The starting design is a nanobody modelled against an ArsR family transcriptional regulator from Natrialbaceae, where it lies across a helix and a neighbouring pair of strands with their connecting loop.

Target: MPEQQPSDLEDHPPSTKLVYKVLEYADEPLTQAEIKTEAQLTQRTVYNALGDLQEIDLVESRPYTDDLRKRLYSLK

Starting nanobody: QVQLQESGGGLVQPGGSLRLSCAASGSTDNIMYMGWYRQAPGKQREQVATIDMFGNTDYADSVKGRFTISRDNAKNTVYLQMNSLKPEDTAVYYCNALWVDDGDEEQDSWGQGTQVTVSS

This is the structural model for those sequences.
């Protein structure tokens, strides 16, 4: 099994690592609001963390429902 | 605290193309999404296309394959390229930004709207 702490995260803020862990332990993809609740971070911090995780290809997202601005996030 | 300015609307024949632009100013670092909505006479405003600050895009089914949303390198301007226009696309098109204020609350900013008319 691969390491649960990818080396790509070593230089990232604790908040980004926390968002990664929230997604790692989730049983299903999560919305941004669910991640915010679980991580107890601000919405802006969660959004930035998800951006960084997508940039380094650890997280993917897909459309959620009828609202084009609602996305589900999961580990790749 | 996010202000939006639209341009590019007009009158076009069916099958034609238009490109809408929307420039954002103010607290632009707080923007999470930008996008386009439209409202035809007698109808409710509907989402057309969205783009987030990481380049993820989504489209209403009615415009997929014909419309493309994009951002420039400055990340403060979004475009809507509208190809293969149909009379059904006639509407006022509004730029929207979803951003987070100092209290961590989501806020919408709206442009004034630009008319797109597709007339046979």
């Amino acid at each position: 099994m691969p390491e649960q702490q990818p080396s790509d995260l070593e230089d990232h803020p604790p908040s980004t690592k926390l968002v990664y862990k929230v997604l790692e332990y989730a049983d299903e993809p999560l919305t941004q609001a669910e991640i915010k609740t679980e991580a107890q971070l601000t919405q802006r911090t969660v959004y930035n963390a998800l951006g960084d995780l997508q940039e380094i290809d650890l997280v993917e997202s897909r459309p959620y429902t009828d609202d084009l601005r609602k996305r589900l996030y999961s580990l790749k | 605290q996010v202000q939006l300015q639209e341009s590019g609307g007009g009158l076009v024949q069916p099958g034609g193309s238009l490109r809408l632009s929307c420039a954002a100013s103010g607290s632009t670092d707080n923007i999470m999404y930008m996008g386009w909505y439209r409202q035809a006479p007698g109808k409710q405003r509907e989402q057309v296309a969205t783009i987030d600050m990481f380049g993820n895009t989504d489209y209403a089914d009615s415009v997929k394959g014909r419309f493309t949303i994009s951002r420039d390198n400055a990340k403060n301007t979004v475009y809507l390229q509208m190809n293969s226009l149909k009379p059904e696309d006639t509407a006022v098109y509004y730029c929207n930004a979803l951003w987070v204020d100092d209290g961590d609350e989501e806020q919408d900013s709206w442009g004034q709207g630009t008319q797109v008319t597709v007339s046979s």

Residues are numbered sequentially along each chain, not by an antibody scheme. CDR1 and CDR2 cover the target's helical Y47, and CDR2 continues across its P63, L68 and R71. The target's loop residue R69 reaches toward the binder's framework Y37 and CDR3 residues N96 and D108, while CDR3 also meets the target's K36 and Q43. All structures here are predicted, and each effect is judged from the computed interface, with nothing measured in a lab. The starting design serves as the first reference.

Round 1 makes Y33V+F54W+E106Q, one change in each CDR, for a large predicted gain. The binder's V33 still packs on the target's R69 but gives up the tyrosine's hydrogen bond to that backbone and its contact with Y47. W54 lays a larger ring where phenylalanine sat, against the target's Y47 and G51, a glycine that leaves room on the helix surface. Q106 only grazes the target's Q43, which the glutamate hydrogen-bonded. No single change can take the credit, and all three enter the reference.

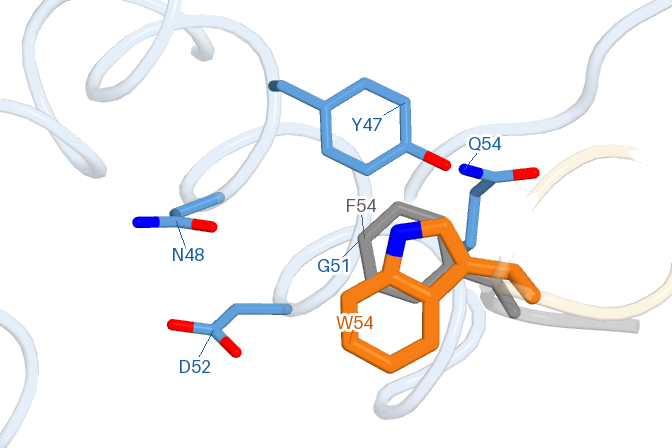
F54W beside the target's Y47, G51 and Q54, with the old side chain gray, the new one orange and target residues blue. Each close-up shows one of several predicted models, with close polar atoms joined by dashes; the text follows the consensus of the predictions, so the two can differ.

Round 2 tries N56S in CDR2, and predicted binding is much weaker. The asparagine packs against R71 on the target's strand, whereas serine hardly reaches it. The shorter side chain probably leaves that arginine poorly supported.

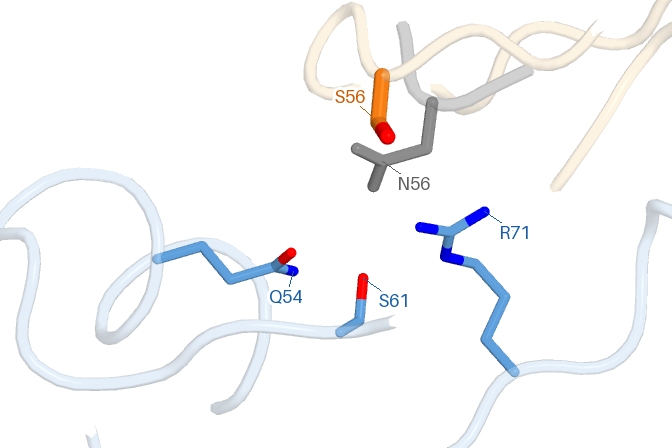
N56S with the target's Q54, S61 and R71.

In round 3, the neighbouring change T57I brings a large predicted loss. Threonine and isoleucine both merely brush the target's R71, although the binder's T50 stops packing on the target's R69. These contacts do little to explain so large an effect.

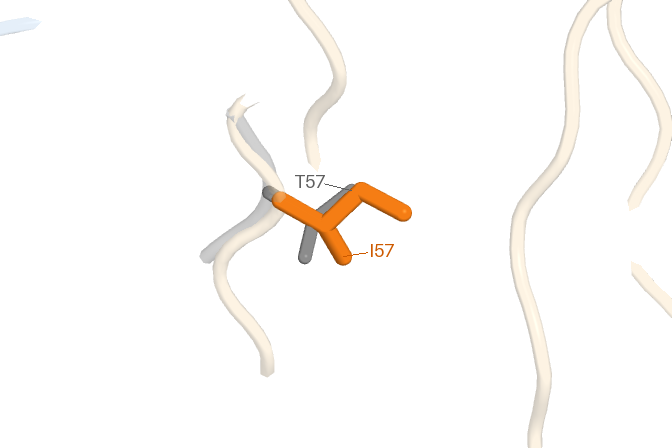
T57I, with no target residue close enough to be drawn.

M32Y, in CDR1, is predicted to be very harmful in round 4. The binder's methionine packs on both Q43 and Y47 of the target helix, and its backbone hydrogen-bonds to Y47. Tyrosine keeps only the Y47 packing, which suggests that a flexible chain spans these residues better than a rigid ring.

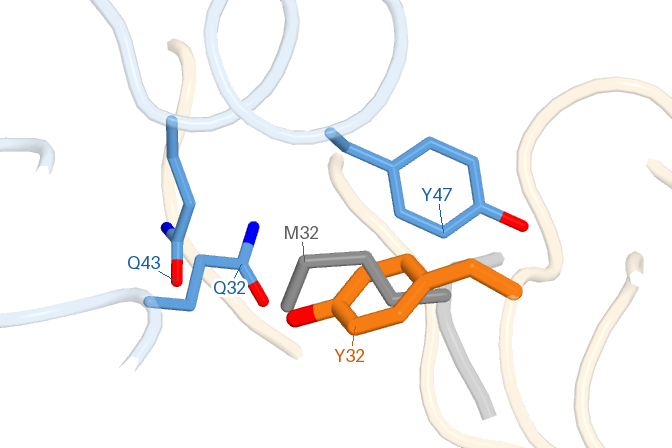
M32Y with the target's Q32, Q43 and Y47.

Round 5 combines T57P+D58A in CDR2, and predicted binding is stronger. The backbone of P57 now hydrogen-bonds to the target's R71. A58 gives up the aspartate's salt bridge to that arginine but still packs on the target's P63 and L68. Proline may steady the backbone, and a methyl group may suit those nonpolar neighbours better than a carboxylate. The pair is carried into the reference.

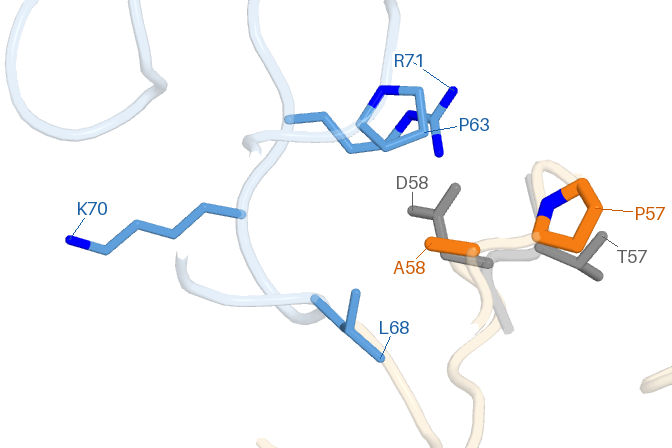
T57P+D58A with the target's P63, L68 and R71.

With A58S in round 6, predicted binding is essentially unchanged. Serine keeps alanine's packing on the target's P63 and L68 and adds a hydrogen bond to R71, which perhaps only repays the cost of taking a hydroxyl out of water. The reference keeps alanine.

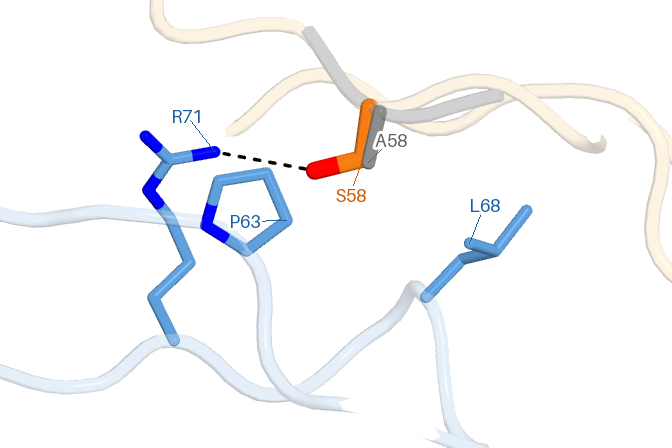
A58S with the target's P63, L68 and R71.

Round 7 introduces D52G+N96R+D104Q, and the predicted loss is large. In the reference, the binder's D52 in CDR2 forms a salt bridge with the target's R71, and N96 hydrogen-bonds to R69. D104 in CDR3 pairs with the target's K36, packs on T42 and Q43, and hydrogen-bonds to the backbone of Q43 and R44. The variant cannot be placed reliably, so its contacts are unknown. Removing two acids and adding an arginine plausibly sits badly with this basic surface.

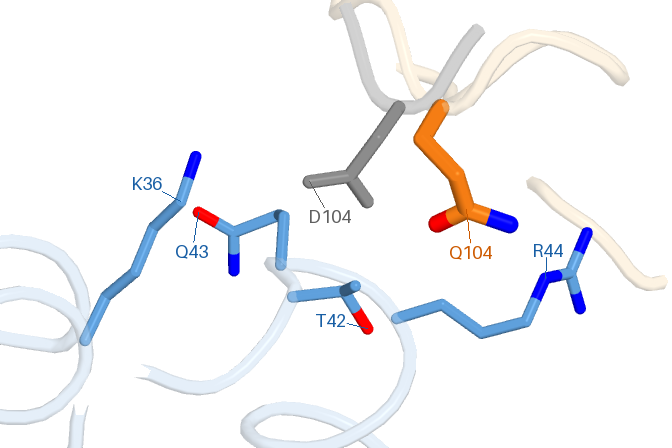
D104Q with the target's K36, T42, Q43 and R44, the variant laid onto the earlier design's pose.

Round 8 makes D104T+D108Q in CDR3, and predicted binding is weaker. T104 holds no lasting contact with the target, so the aspartate's network around K36 and the start of the helix disappears. Q108 reduces a salt bridge with the target's R69 to a hydrogen bond. Either lost charge could contribute.

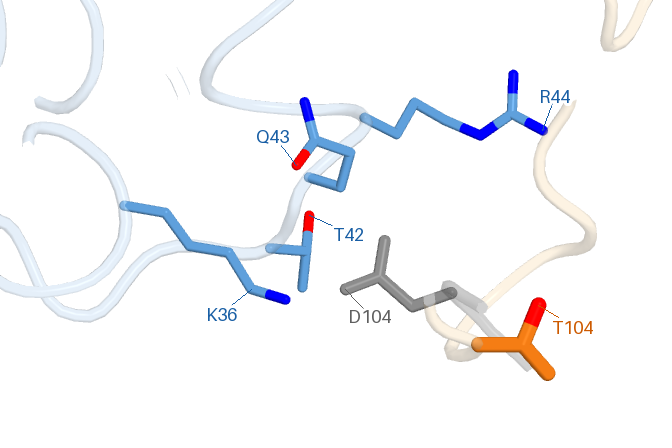
D104T with the target's K36, T42, Q43 and R44.

Y59F, at the end of CDR2, is predicted to be harmless in round 9. Both rings only skim the target's L68, so the hydroxyl appears to do little for the interface. The reference stays as it is.

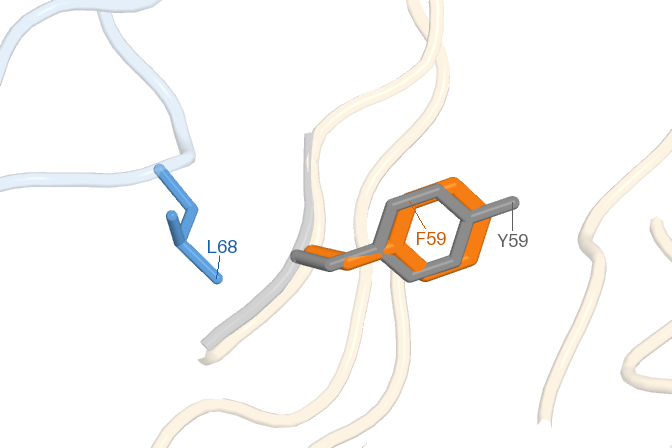
Y59F with the target's L68.

In round 10, N56E+D104T gives a predicted loss. The longer glutamate barely meets the target's R71, where asparagine packed, despite the complementary charge. T104 again lacks the aspartate's hold on the target's K36 and helix backbone, and the binder's Q106 loses a hydrogen bond it makes to the target's Q43 in the reference.

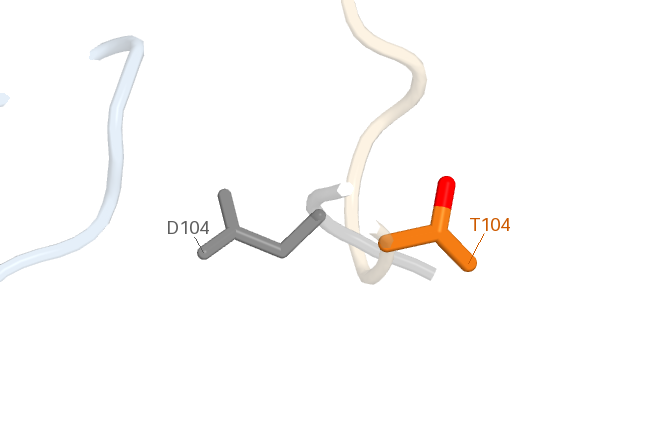
D104T with the old binder laid onto the new pose and no target residue close enough to be drawn.

Round 11 pairs Y59H+D104T, and predicted binding is again weaker. Histidine is as marginal to the target's L68 as tyrosine was, while T104 once more loses the aspartate's contacts. D104T is never tested alone, but it is the common thread in three predicted losses, which points to the aspartate as an anchor.

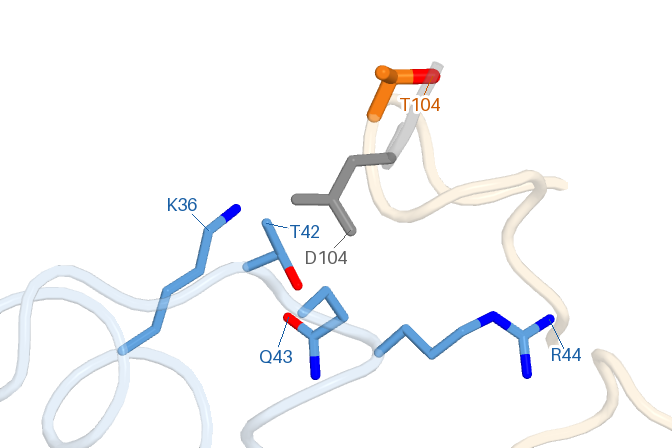
D104T with the target's K36, T42, Q43 and R44.

D52M+Y59W+N96G is predicted to be harmful in round 12. The binder's M52 trades the salt bridge with the target's R71 for packing on R71 and Y47. G96 has no side chain to hydrogen-bond with the target's R69, and W59 stays peripheral to L68. The binder's N56 also leaves R71 for the target's S61. New packing seems not to offset the disturbance around both arginines.

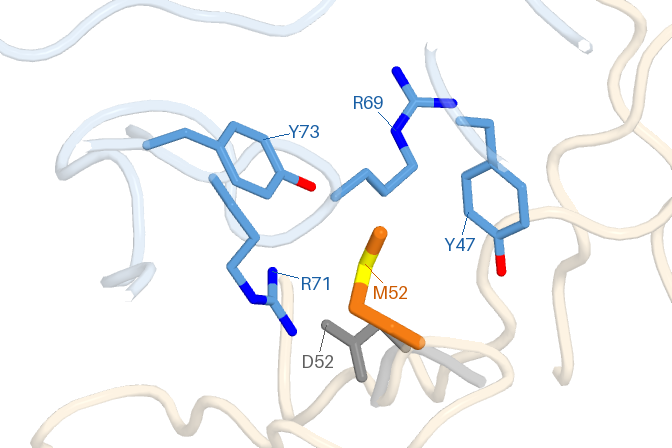
D52M with the target's Y47, R69, R71 and Y73.

Round 13 tests A58V, with much weaker predicted binding. Valine still packs on the target's P63 and L68, but the binder's P57 loses its backbone bond to R71, W54 leaves the target's Q54, and framework Q47 loses its bond to the target's D67. Since alanine and serine both fit, branching close to the backbone probably pushes CDR2 out of position.

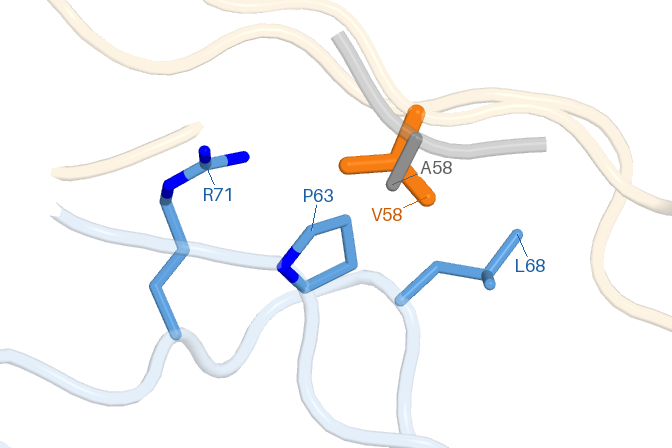
A58V with the target's P63, L68 and R71.

A large predicted loss follows T50R+V100L in round 14. In CDR2, R50 still packs on the target's L68 and R69, but loses threonine's hydrogen bond to the L68 backbone and brings a positive charge beside R69. In CDR3, L100 extends valine's packing on the target's Q43 to R44. The binder's M32 and V33 also lose packing on Q43 and R69, respectively. The arginine is the likelier cause, though the changes are not separated.

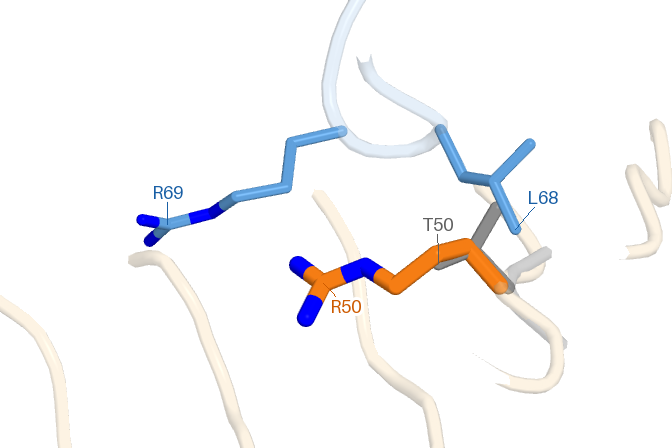
T50R with the target's L68 and R69.

Round 15 makes N30Y in CDR1, and the predicted effect is neutral. Tyrosine replaces a hydrogen bond to the target's R44 with packing on R44 and Y47 and a bond to N48. The binder's D102 gains a salt bridge to R44, while Q106 loses its bond to the target's Q43. A busier interface need not be a better one, and the reference keeps asparagine.

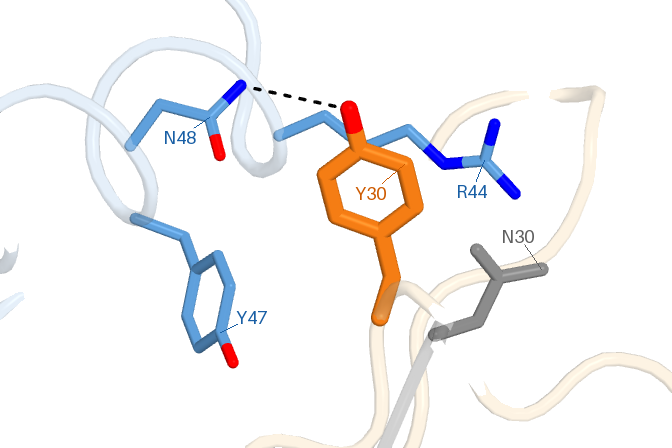
N30Y with the target's R44, Y47 and N48.

In round 16, M32G+D52E+L98E weakens predicted binding. The binder's E52 keeps the salt bridge to the target's R71 and reaches S61 and Y73. In CDR3, E98 forms a salt bridge with the target's R69, which leucine scarcely touched. However, G32 gives up methionine's packing on the target helix, and the binder's N56 packing and P57 backbone bond to R71 are lost. Those losses may outweigh the new polar contacts.

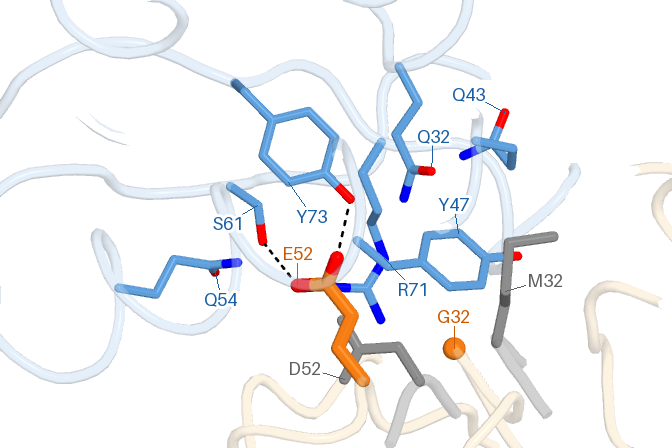
M32G+D52E with the target's Q43, Y47, S61, R71 and Y73.

Round 17 brings M53G in CDR2, a predicted gain. By now the methionine only grazes the target's Y47, and glycine does the same, so the contacts offer no explanation. Glycine may let the turn beside the binder's W54 relax. This variant becomes the reference.

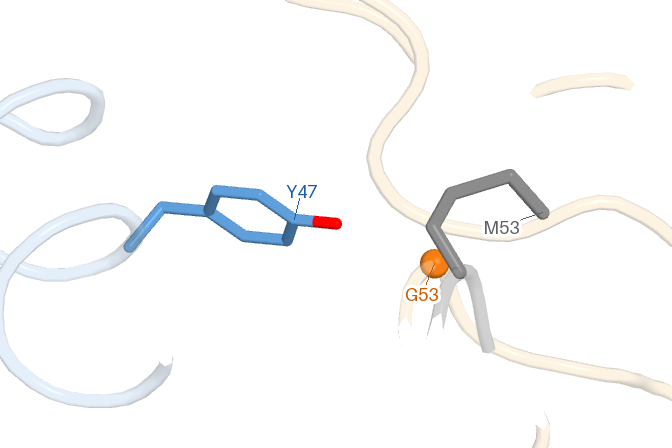
M53G with the target's Y47.

Round 18 restores three starting residues with W54F+P57T+Q106E, and predicted binding holds level. The binder's F54 keeps tryptophan's packing on the target's Y47, G51 and Q54, but not on L50 and Y73. T57 retains the backbone bond to the target's R71, so that bond does not require proline. E106 loses the hydrogen bond to the target's Q43, and the binder's D52 loses its salt bridge to R71. The reference is unchanged. This tolerance hints that Y33V and D58A mattered in the earlier gains, though neither is isolated.

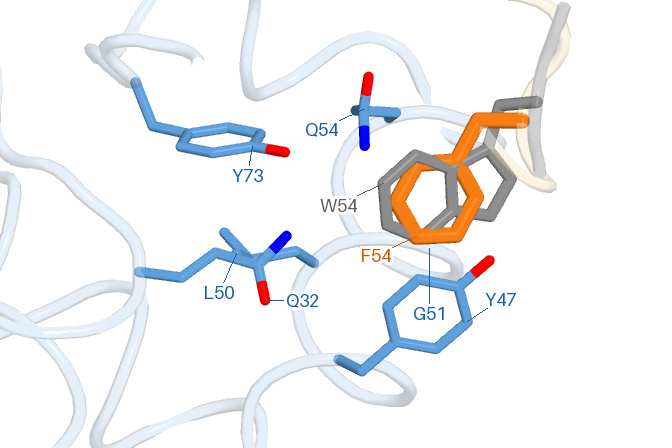
W54F with the target's Y47, L50, G51, Q54 and Y73.

N56D+N96Q is predicted to be harmless in round 19, and is not carried forward. The binder's D56 loses asparagine's hydrogen bond to the target's Q54 but keeps the packing on R71 that serine and glutamate lacked, suggesting that side-chain length matters more here than charge. Q96 lets go of the hydrogen bond to the target's R69 at no evident cost.

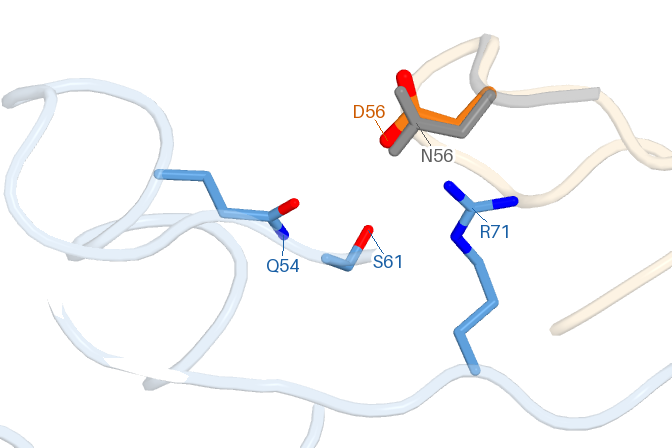
N56D with the target's Q54, S61 and R71.

The best design overall is the reference from round 17, carrying Y33V+M53G+F54W+T57P+D58A+E106Q. Its interface is confidently modelled, and its predicted binding is much stronger than that of the start.

Final nanobody: QVQLQESGGGLVQPGGSLRLSCAASGSTDNIMVMGWYRQAPGKQREQVATIDGWGNPAYADSVKGRFTISRDNAKNTVYLQMNSLKPEDTAVYYCNALWVDDGDEQQDSWGQGTQVTVSS

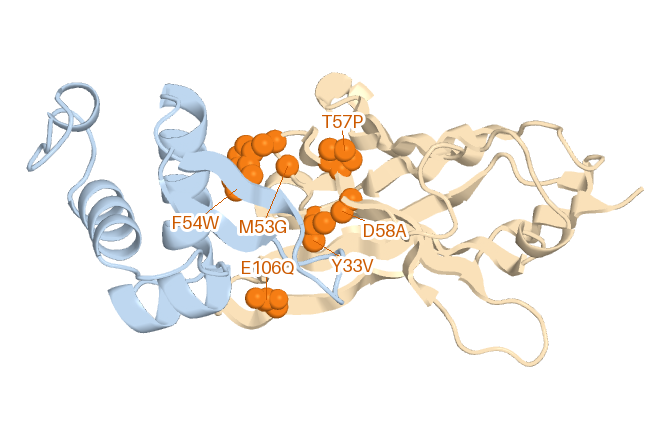
The whole final complex, with the target pale blue, the binder pale orange and side chains that differ from the start as orange spheres.

Against this target, the predictions favor a binder that covers the helix around Y47 and gives the basic residues K36, R69 and R71 acidic or polar partners. On the helix, they favor a flexible methionine at binder position 32 and an aromatic ring at 54, with glycine beside it at 53. Along the target's strand and loop, the binder does best with asparagine or aspartate at 56, proline or threonine at 57, and a small alanine or serine at 58. The target's R69 is well served by the binder's V33, Y37, T50 and D108. D104 appears to anchor CDR3 at the target's K36 and helix backbone, although that evidence comes from combined changes. Binder positions 30, 59 and 106 look more forgiving.

The predictions disfavor tyrosine at binder position 32, serine at 56, isoleucine at 57 and valine at 58. Less certainly, they argue against removing the charge at 104 or placing an arginine near the target's R69. Extra hydrogen bonds and salt bridges alone do not ensure a predicted gain, and a close fit of CDR2 seems to count for more.